Client: Which surface of the target does this nanobody cover?

Consultant: It covers a helix and a neighbouring strand of an Asp23/Gls24 family envelope stress response protein from Metamycoplasma salivarium. All structures and binding effects here are computed, not measured.

Client: The target sequence is: MEIEKLNEILISTIKTIAGIVEIRTINDEKLIVEYVKNNKSVVNIKLGIVLLTNAYAKTIVEELHQQISYCLAKLNIKIKVLDVYIKGTR

The starting nanobody is: QVQLQESGGGSVQAGGSLRLSCVASGSVSNLYSMDWYRQAPGKQRELVAGIFGGVLAIYGDFVKGRFTISRDNAKNTVYLQMDSLKPEDTAVYYCAADYRAPTNDDPDYWGHGTQVTVSS

Predicted starting complex, target first:
Amino acid sequence: MEIEKLNEILISTIKTIAGIVEIRTINDEKLIVEYVKNNKSVVNIKLGIVLLTNAYAKTIVEELHQQISYCLAKLNIKIKVLDVYIKGTR
Amino acid sequence: QVQLQESGGGSVQAGGSLRLSCVASGSVSNLYSMDWYRQAPGKQRELVAGIFGGVLAIYGDFVKGRFTISRDNAKNTVYLQMDSLKPEDTAVYYCAADYRAPTNDDPDYWGHGTQVTVSS
């Protein structure tokens, strides 16, 4: 699968999670996802999120992990690394 | 009961690097997560990084990609690699741990802390 398409699928999935207001890429990256070194069955994911005021960050990030893992499993893709930056609350 | 022991703190010039370690001992077989927090004088304690499950890490915004959390499950040890250190990173760094998936963000166990001092 093209990496840009995979990125769109992930962004769409993450947007459905209650408590997440905004999704951002990290640094100057265009995408939140990349294939692991010539392996289209394994990805690294790195993103920033903005949360609702008083949201529990660890709880929301666990839900994020569960939802994207389920989505990727249907594509026979596993997550090697998932890094989430808490960019703020609103 | 779980005991947490931090090490690796110290003094460094801005732009330098430090690697913190935290060893967990006692009833450690079911720890859900291990975290690093920091507290500077006159400031509230804040989450620096947390690692839970095999692959999931969370970072505070101020980290800006400069710090990396990692875990060696065989040694019950969590690490914080701190690069590109700034004077505003000066704080006591605390290791923390939880047995269960959090329903709030209050860790079950705390270490004593290790001082990190970054001079300009």

Consultant: Numbering is sequential along each chain, with no antibody scheme. Edits always concern binder residues, and the starting design is the best design so far until something beats it.

Client: In CDR2, Tyr59 rests against target Asp83 and Tyr85. Does changing tyrosine 59 to asparagine undermine the design?

Consultant: Yes, predicted binding is weaker. Asparagine keeps the backbone hydrogen bonds to target Val84 and Ile86, adds a bond to Val84 and still touches Tyr85, but leaves Asp83. A small amide probably cannot cover this strand as a ring does.

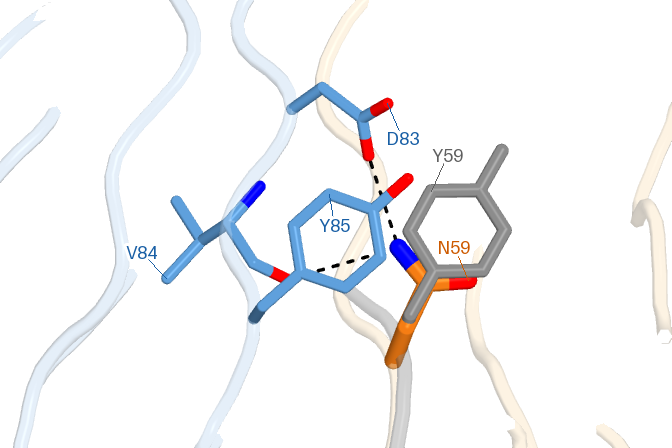
Tyrosine 59 to asparagine near target Asp83, Val84 and Tyr85, with the old side chain gray, the new one orange and target residues blue. These views use one predicted model apiece and draw its polar contacts as dashes; the discussion ignores those that don't recur across predictions.

Client: Ile58, also in CDR2, nestles against target Ala57, Val61 and Ile86. Does isoleucine 58 to threonine enhance modelled binding?

Consultant: No, it reduces it greatly. Threonine reaches only Ile86. Although branched like isoleucine, it is shorter and polar, and likely leaves this hydrophobic patch underfilled.

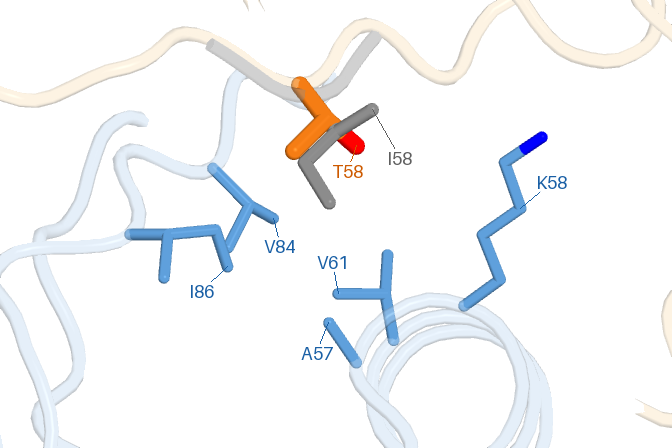
Isoleucine 58 to threonine near target Ala57, Val61 and Ile86.

Client: Pro102 in CDR3 contacts target Lys58 and hydrogen-bonds through its backbone to target Thr59. Is proline 102 to arginine a downgrade?

Consultant: No, essentially a lateral move in the predictions. Arginine only grazes Thr59, but binder Ser33 gains a hydrogen bond to target Lys58, which may compensate.

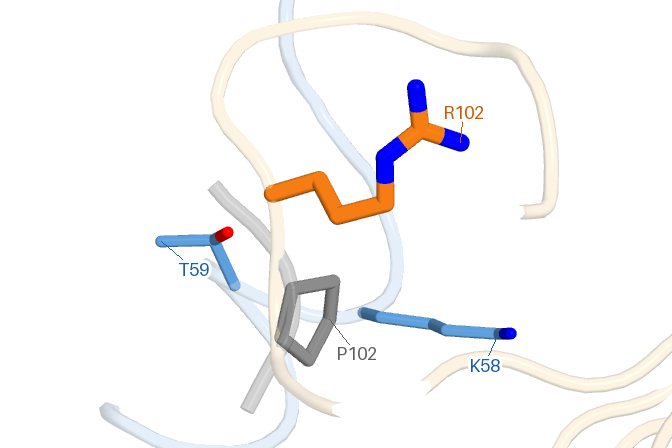
Proline 102 to arginine near target Lys58 and Thr59.

Client: In CDR2, Phe52 touches target Lys58, and Val55 touches target His65 and Lys80. Would phenylalanine 52 to tryptophan with valine 55 to aspartate give me a better binder?

Consultant: No, a worse one is predicted. Tryptophan adds contact with target Val61, while aspartate hydrogen-bonds to His65 but leaves Lys80. Losing valine's nonpolar contact may hurt, though either edit could be responsible.

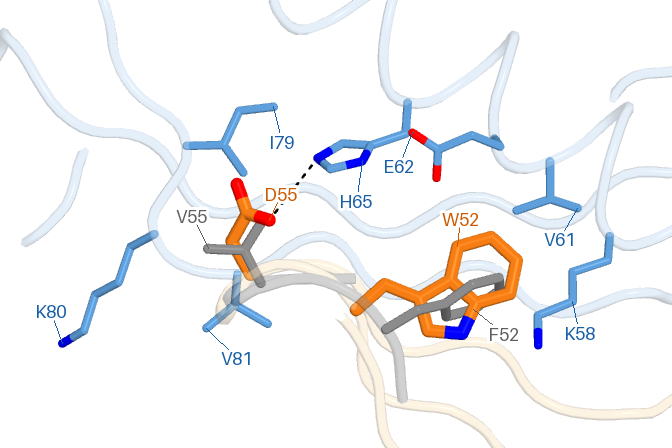
Phenylalanine 52 to tryptophan and valine 55 to aspartate near target Lys58, Val61, His65 and Lys80.

Client: Tyr32 in CDR1 leans on target Glu62 and hydrogen-bonds to it. Is tyrosine 32 to phenylalanine worth synthesizing?

Consultant: Probably not, as predicted binding looks unchanged. The ring still meets Glu62, so the hydroxyl's bond seems dispensable in this design.

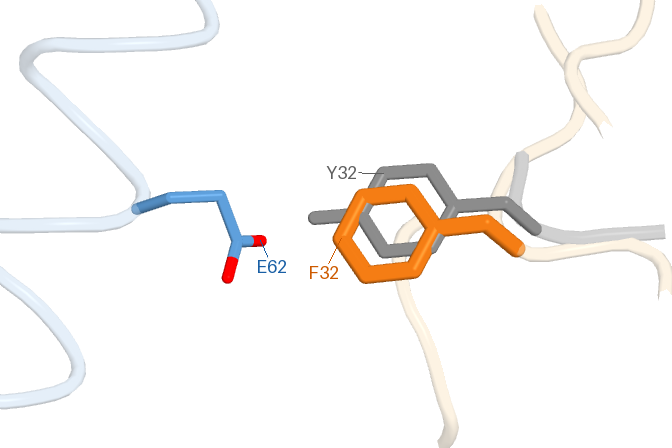
Tyrosine 32 to phenylalanine near target Glu62.

Client: Tyr59 covers the target strand, while Thr103 in CDR3 brushes target Tyr56 and Thr59. With tyrosine 59 to arginine and threonine 103 to serine, is modelled binding less or more avid?

Consultant: Far less avid, with no reliable placement on the target. Losing the ring is my suspect, given the asparagine result, but the edits are not separated.

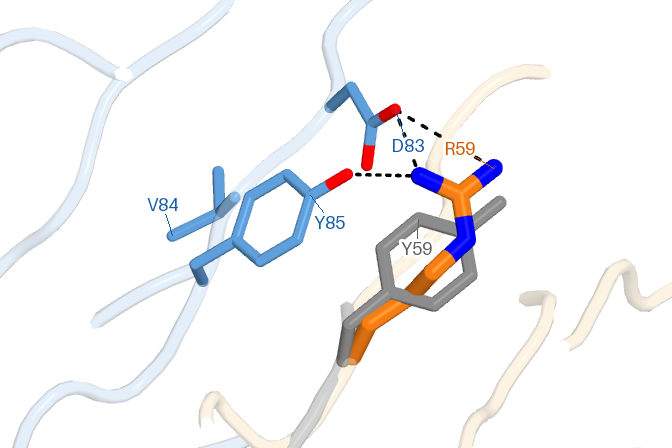
Tyrosine 59 to arginine near target Asp83, Val84 and Tyr85.

Client: Asp105 in CDR3 sits against target Tyr56. Does aspartate 105 to isoleucine undermine the best design so far?

Consultant: No, it is predicted to keep pace. Isoleucine touches target Ala55 instead, suggesting that this edge of the interface does not require a charge.

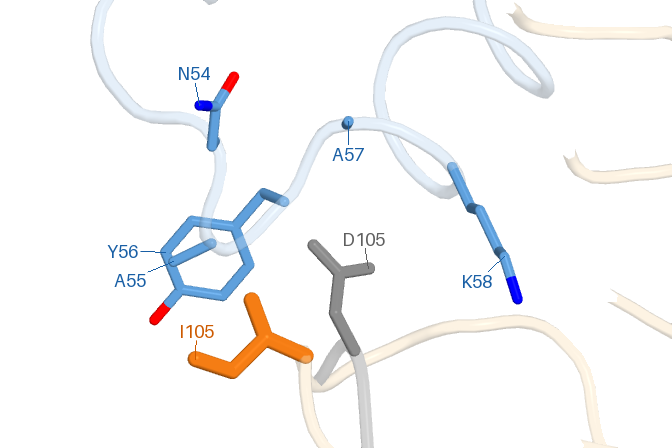
Aspartate 105 to isoleucine near target Ala55 and Tyr56.

Client: Phe52 meets target Lys58, and Tyr59 meets target Asp83 and Tyr85. Does phenylalanine 52 to methionine with tyrosine 59 to aspartate enhance predicted binding?

Consultant: No, it falls sharply, and no convincing complex emerges. Two rings vanish together, and the new aspartate might repel target Asp83, so the blame stays unresolved.

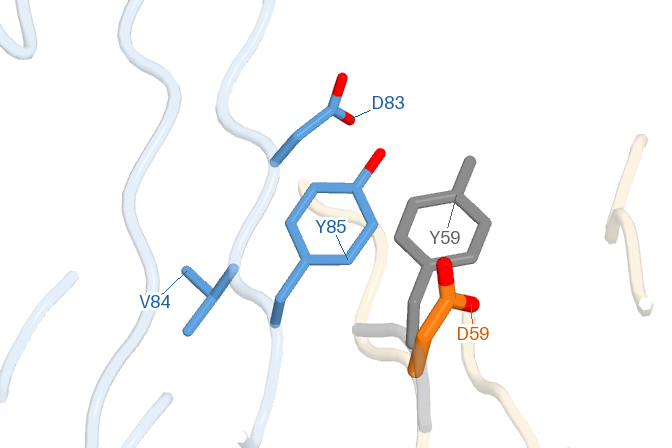
Tyrosine 59 to aspartate near target Asp83, Val84 and Tyr85.

Client: Tyr32 contacts target Glu62, and Asp105 contacts target Tyr56. Is tyrosine 32 to tryptophan with aspartate 105 to glycine a downgrade?

Consultant: No, the computed result is about level. Tryptophan shifts onto target Lys58, and glycine makes no lasting contact. Neither original side chain seems essential here, although opposing effects could cancel.

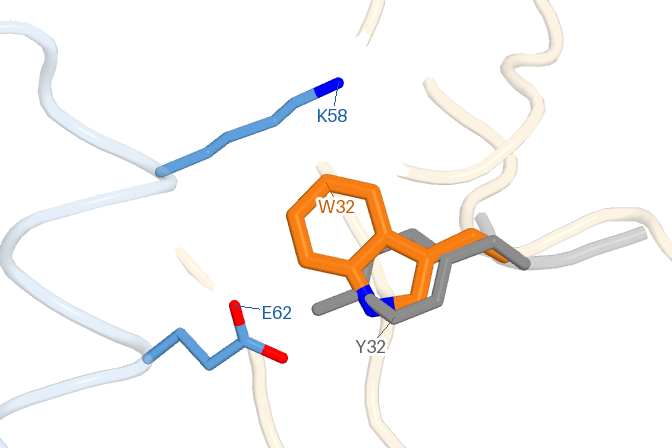
Tyrosine 32 to tryptophan near target Lys58 and Glu62.

Client: Ile58 occupies the patch of target Ala57, Val61 and Ile86. Would ordering isoleucine 58 to tryptophan get me a better binder?

Consultant: No, I expect a worse one. Tryptophan keeps those partners and adds target Lys58 and Val84, so lost contact is no explanation. Its bulk may fit awkwardly: touching more is not necessarily fitting better.

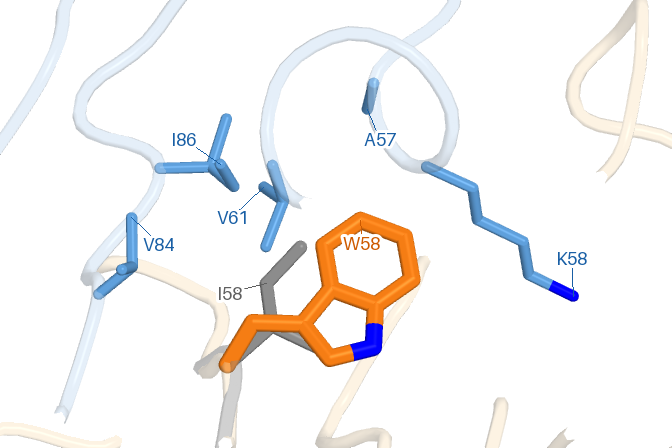
Isoleucine 58 to tryptophan near target Ala57, Lys58, Val61, Val84 and Ile86.

Client: Thr103 only skims target Tyr56 and Thr59. Is threonine 103 to phenylalanine worth making?

Consultant: Probably not, since modelled binding stays about the same. The ring merely brushes Tyr56, apparently finding no pocket to fill.

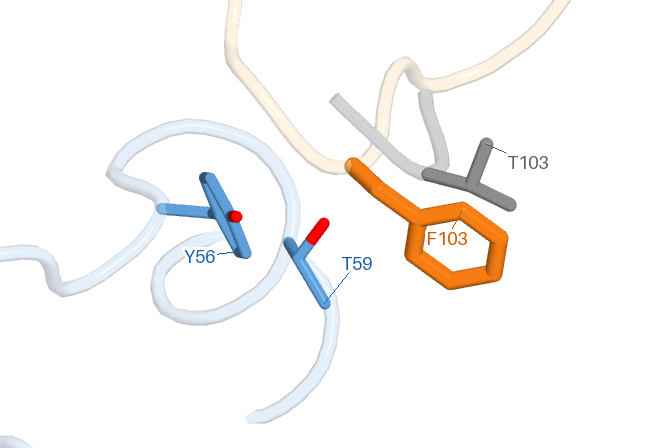
Threonine 103 to phenylalanine near target Tyr56 and Thr59.

Client: Asp35 in CDR1 forms a salt bridge with target Lys58, and Tyr59 lies over target Asp83 and Tyr85. Is aspartate 35 to glutamate with tyrosine 59 to arginine predicted to bind less or more avidly?

Consultant: Much less avidly. Glutamate keeps the bridge, and arginine forms another with Asp83 while retaining Tyr85 and the backbone bonds. These contacts do not explain the drop, but both arginine variants fare poorly, hinting that charge cannot replace the ring.

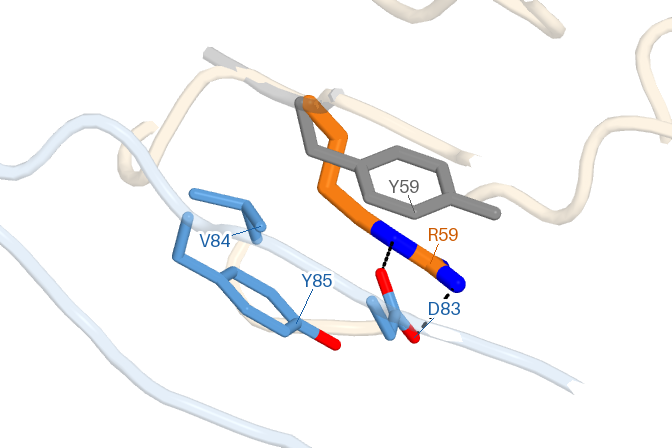
Tyrosine 59 to arginine near target Asp83, Val84 and Tyr85.

Client: The backbone of Tyr59 pairs with target Val84 and Ile86. Does tyrosine 59 to proline undermine the design?

Consultant: Yes, severely in the predictions, leaving no trustworthy binding position. Proline lacks both the aromatic ring and the backbone amide hydrogen, so it probably disrupts the strand pairing.

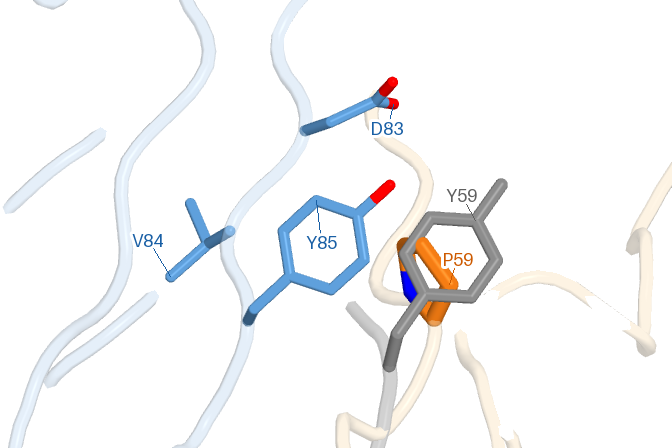
Tyrosine 59 to proline near target Asp83, Val84 and Tyr85.

Client: Ile58 meets target Ala57, Val61 and Ile86. Does isoleucine 58 to asparagine enhance computed binding?

Consultant: No, it reduces it drastically, and the binder's placement becomes uncertain. As with threonine, burying a polar group among nonpolar side chains is likely costly.

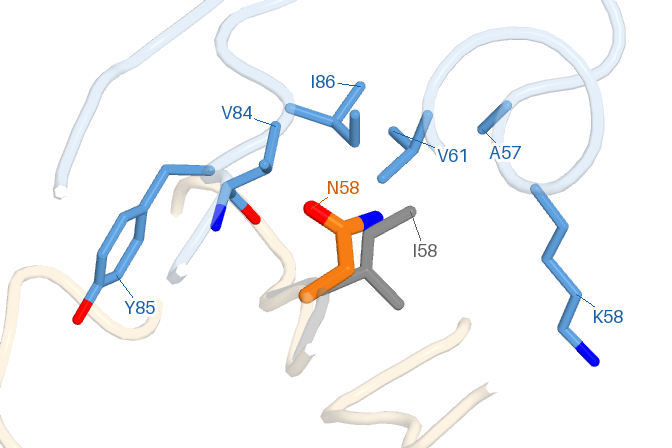
Isoleucine 58 to asparagine, laid onto the earlier design's pose, near target Ala57, Val61 and Ile86.

Client: Leu56 in CDR2 touches target Val61, His65 and Leu82, and Asn104 in CDR3 touches target Tyr56. Is leucine 56 to threonine with asparagine 104 to aspartate a downgrade?

Consultant: No, a predicted upgrade, and both edits carry forward into the best design so far. Threonine keeps only Leu82, aspartate stays against Tyr56, and binder Phe52 gains target Val61. Threonine may suit the paired strand, or aspartate the nearby target Lys58, but neither can be credited alone.

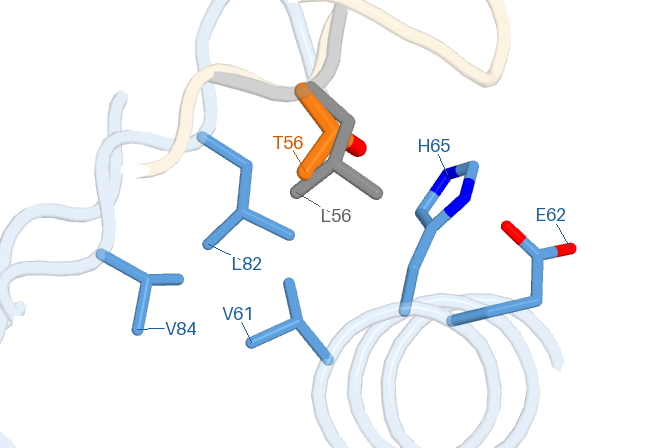
Leucine 56 to threonine near target Val61, His65 and Leu82.

Client: In that design, Thr103 hardly reaches target Tyr56 and Thr59. Would threonine 103 to arginine give me a better binder?

Consultant: Yes, a better one is predicted, so this edit also joins the best design so far. Arginine's backbone hydrogen-bonds to target Lys58. Binder Asp104 takes over from Asp105 in bonding to the backbone of target Ala57 and Lys58, and binder Pro102 gains target Glu62. The benefit probably comes from reseating the loop, since arginine forms no salt bridge with the target.

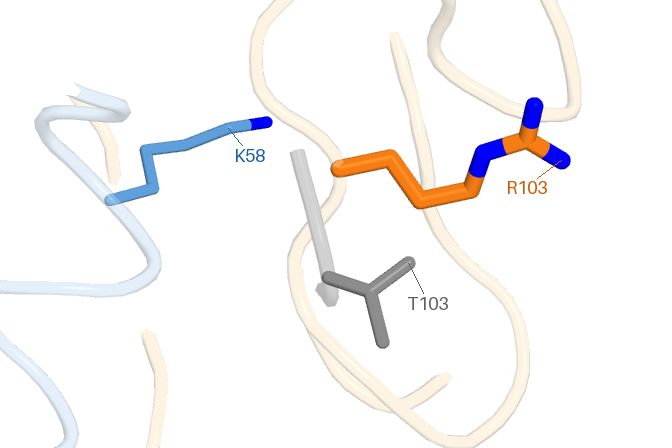
Threonine 103 to arginine near target Lys58, with the old binder laid onto the new pose.

Client: Tyr32 still touches and hydrogen-bonds to target Glu62. Is tyrosine 32 to tryptophan worth synthesizing in this background?

Consultant: No, it is expected to bind worse. The ring stays on Glu62 without the bond, while binder Arg103 loses its bond to target Lys58, and binder Asp105 replaces Asp104 at target Ala57. Tryptophan was tolerated earlier alongside Gly105, but here it seems to disturb the reseated CDR3.

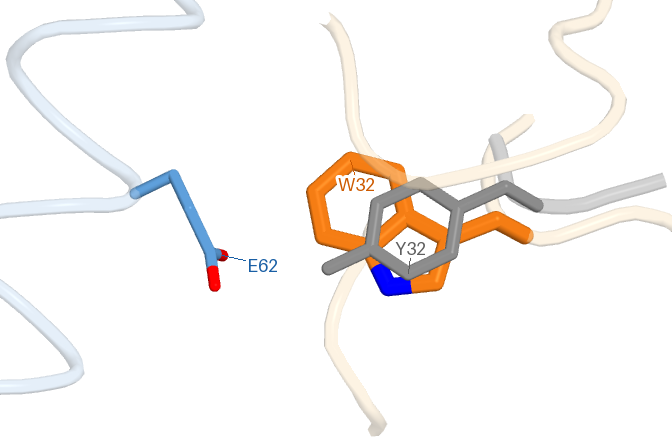
Tyrosine 32 to tryptophan near target Glu62.

Client: Pro102 now rests on target Lys58 and Glu62. Does proline 102 to lysine make modelled binding less or more avid?

Consultant: Far less avid. Lysine finds no stable contact, and binder Arg103 and Asp104 lose bonds to target Lys58 and Ala57, respectively. Arginine was harmless here in the starting design, so the rearranged loop may depend more on proline's rigidity.

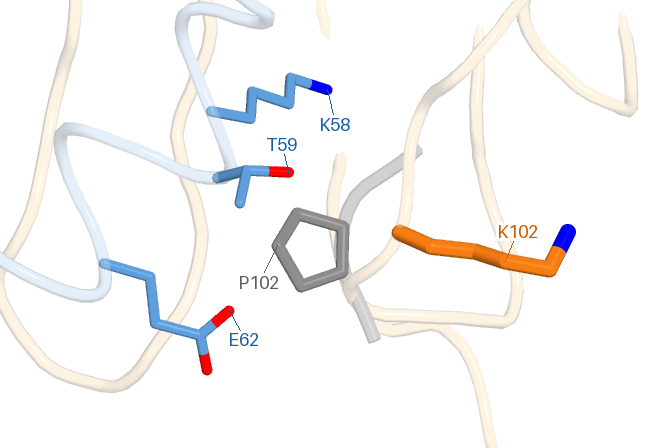
Proline 102 to lysine near target Lys58, Thr59 and Glu62.

Client: With Pro102 against the same target Lys58 and Glu62, does proline 102 to threonine undermine the best design so far?

Consultant: Yes, predicted binding drops steeply. Threonine's backbone bonds to target Thr59, but binder Arg103 again loses its bond, and binder Asp104 leaves target Tyr56. A small neutral replacement also suffers, which points to the loss of proline itself.

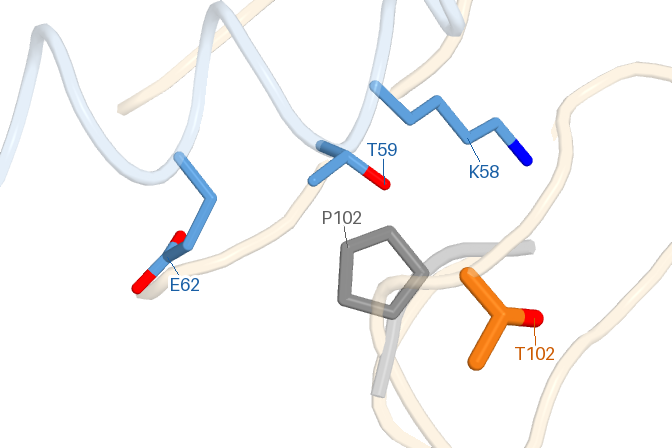
Proline 102 to threonine near target Lys58, Thr59 and Glu62.

Client: Which design is best overall?

Consultant: The one combining leucine 56 to threonine, threonine 103 to arginine and asparagine 104 to aspartate. It is predicted to bind far better than the start, with a confidently modelled interface. Its sequence is: QVQLQESGGGSVQAGGSLRLSCVASGSVSNLYSMDWYRQAPGKQRELVAGIFGGVTAIYGDFVKGRFTISRDNAKNTVYLQMDSLKPEDTAVYYCAADYRAPRDDDPDYWGHGTQVTVSS

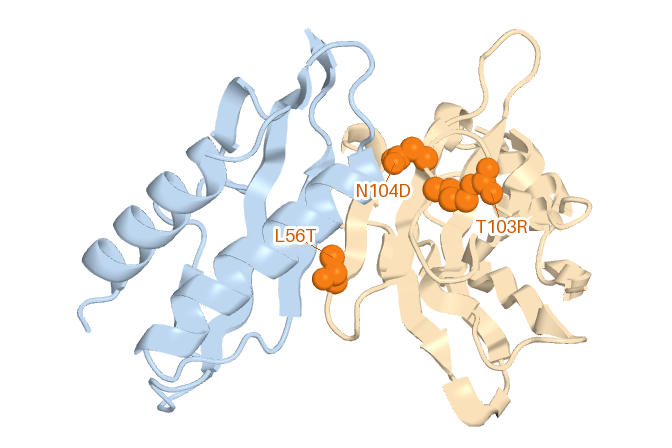
The whole final complex, with the target pale blue, the binder pale orange and side chains that differ from the start as orange spheres.

Client: What does this target want from a binder?

Consultant: The predictions favor CDR2 pairing backbone to backbone with target Leu82, Val84 and Ile86. They favor tyrosine at binder position 59 covering the strand, and a medium-sized hydrophobic residue, isoleucine, at 58. Binder Thr56 accompanies them, hydrogen-bonding to target His65 in the final model.

On the helix, binder Asp35 and Asp98 form salt bridges with target Lys58, though neither is ever replaced with an uncharged residue. The favored CDR3 runs Pro102, Arg103, Asp104, with the aspartate bonding to the target backbone from Ala57 to Thr59. Binder position 105 looks tolerant in the starting design.

The predictions argue against polar or oversized residues at binder position 58, against replacing Tyr59 and, once CDR3 is reseated, against tryptophan at 32 or giving up Pro102.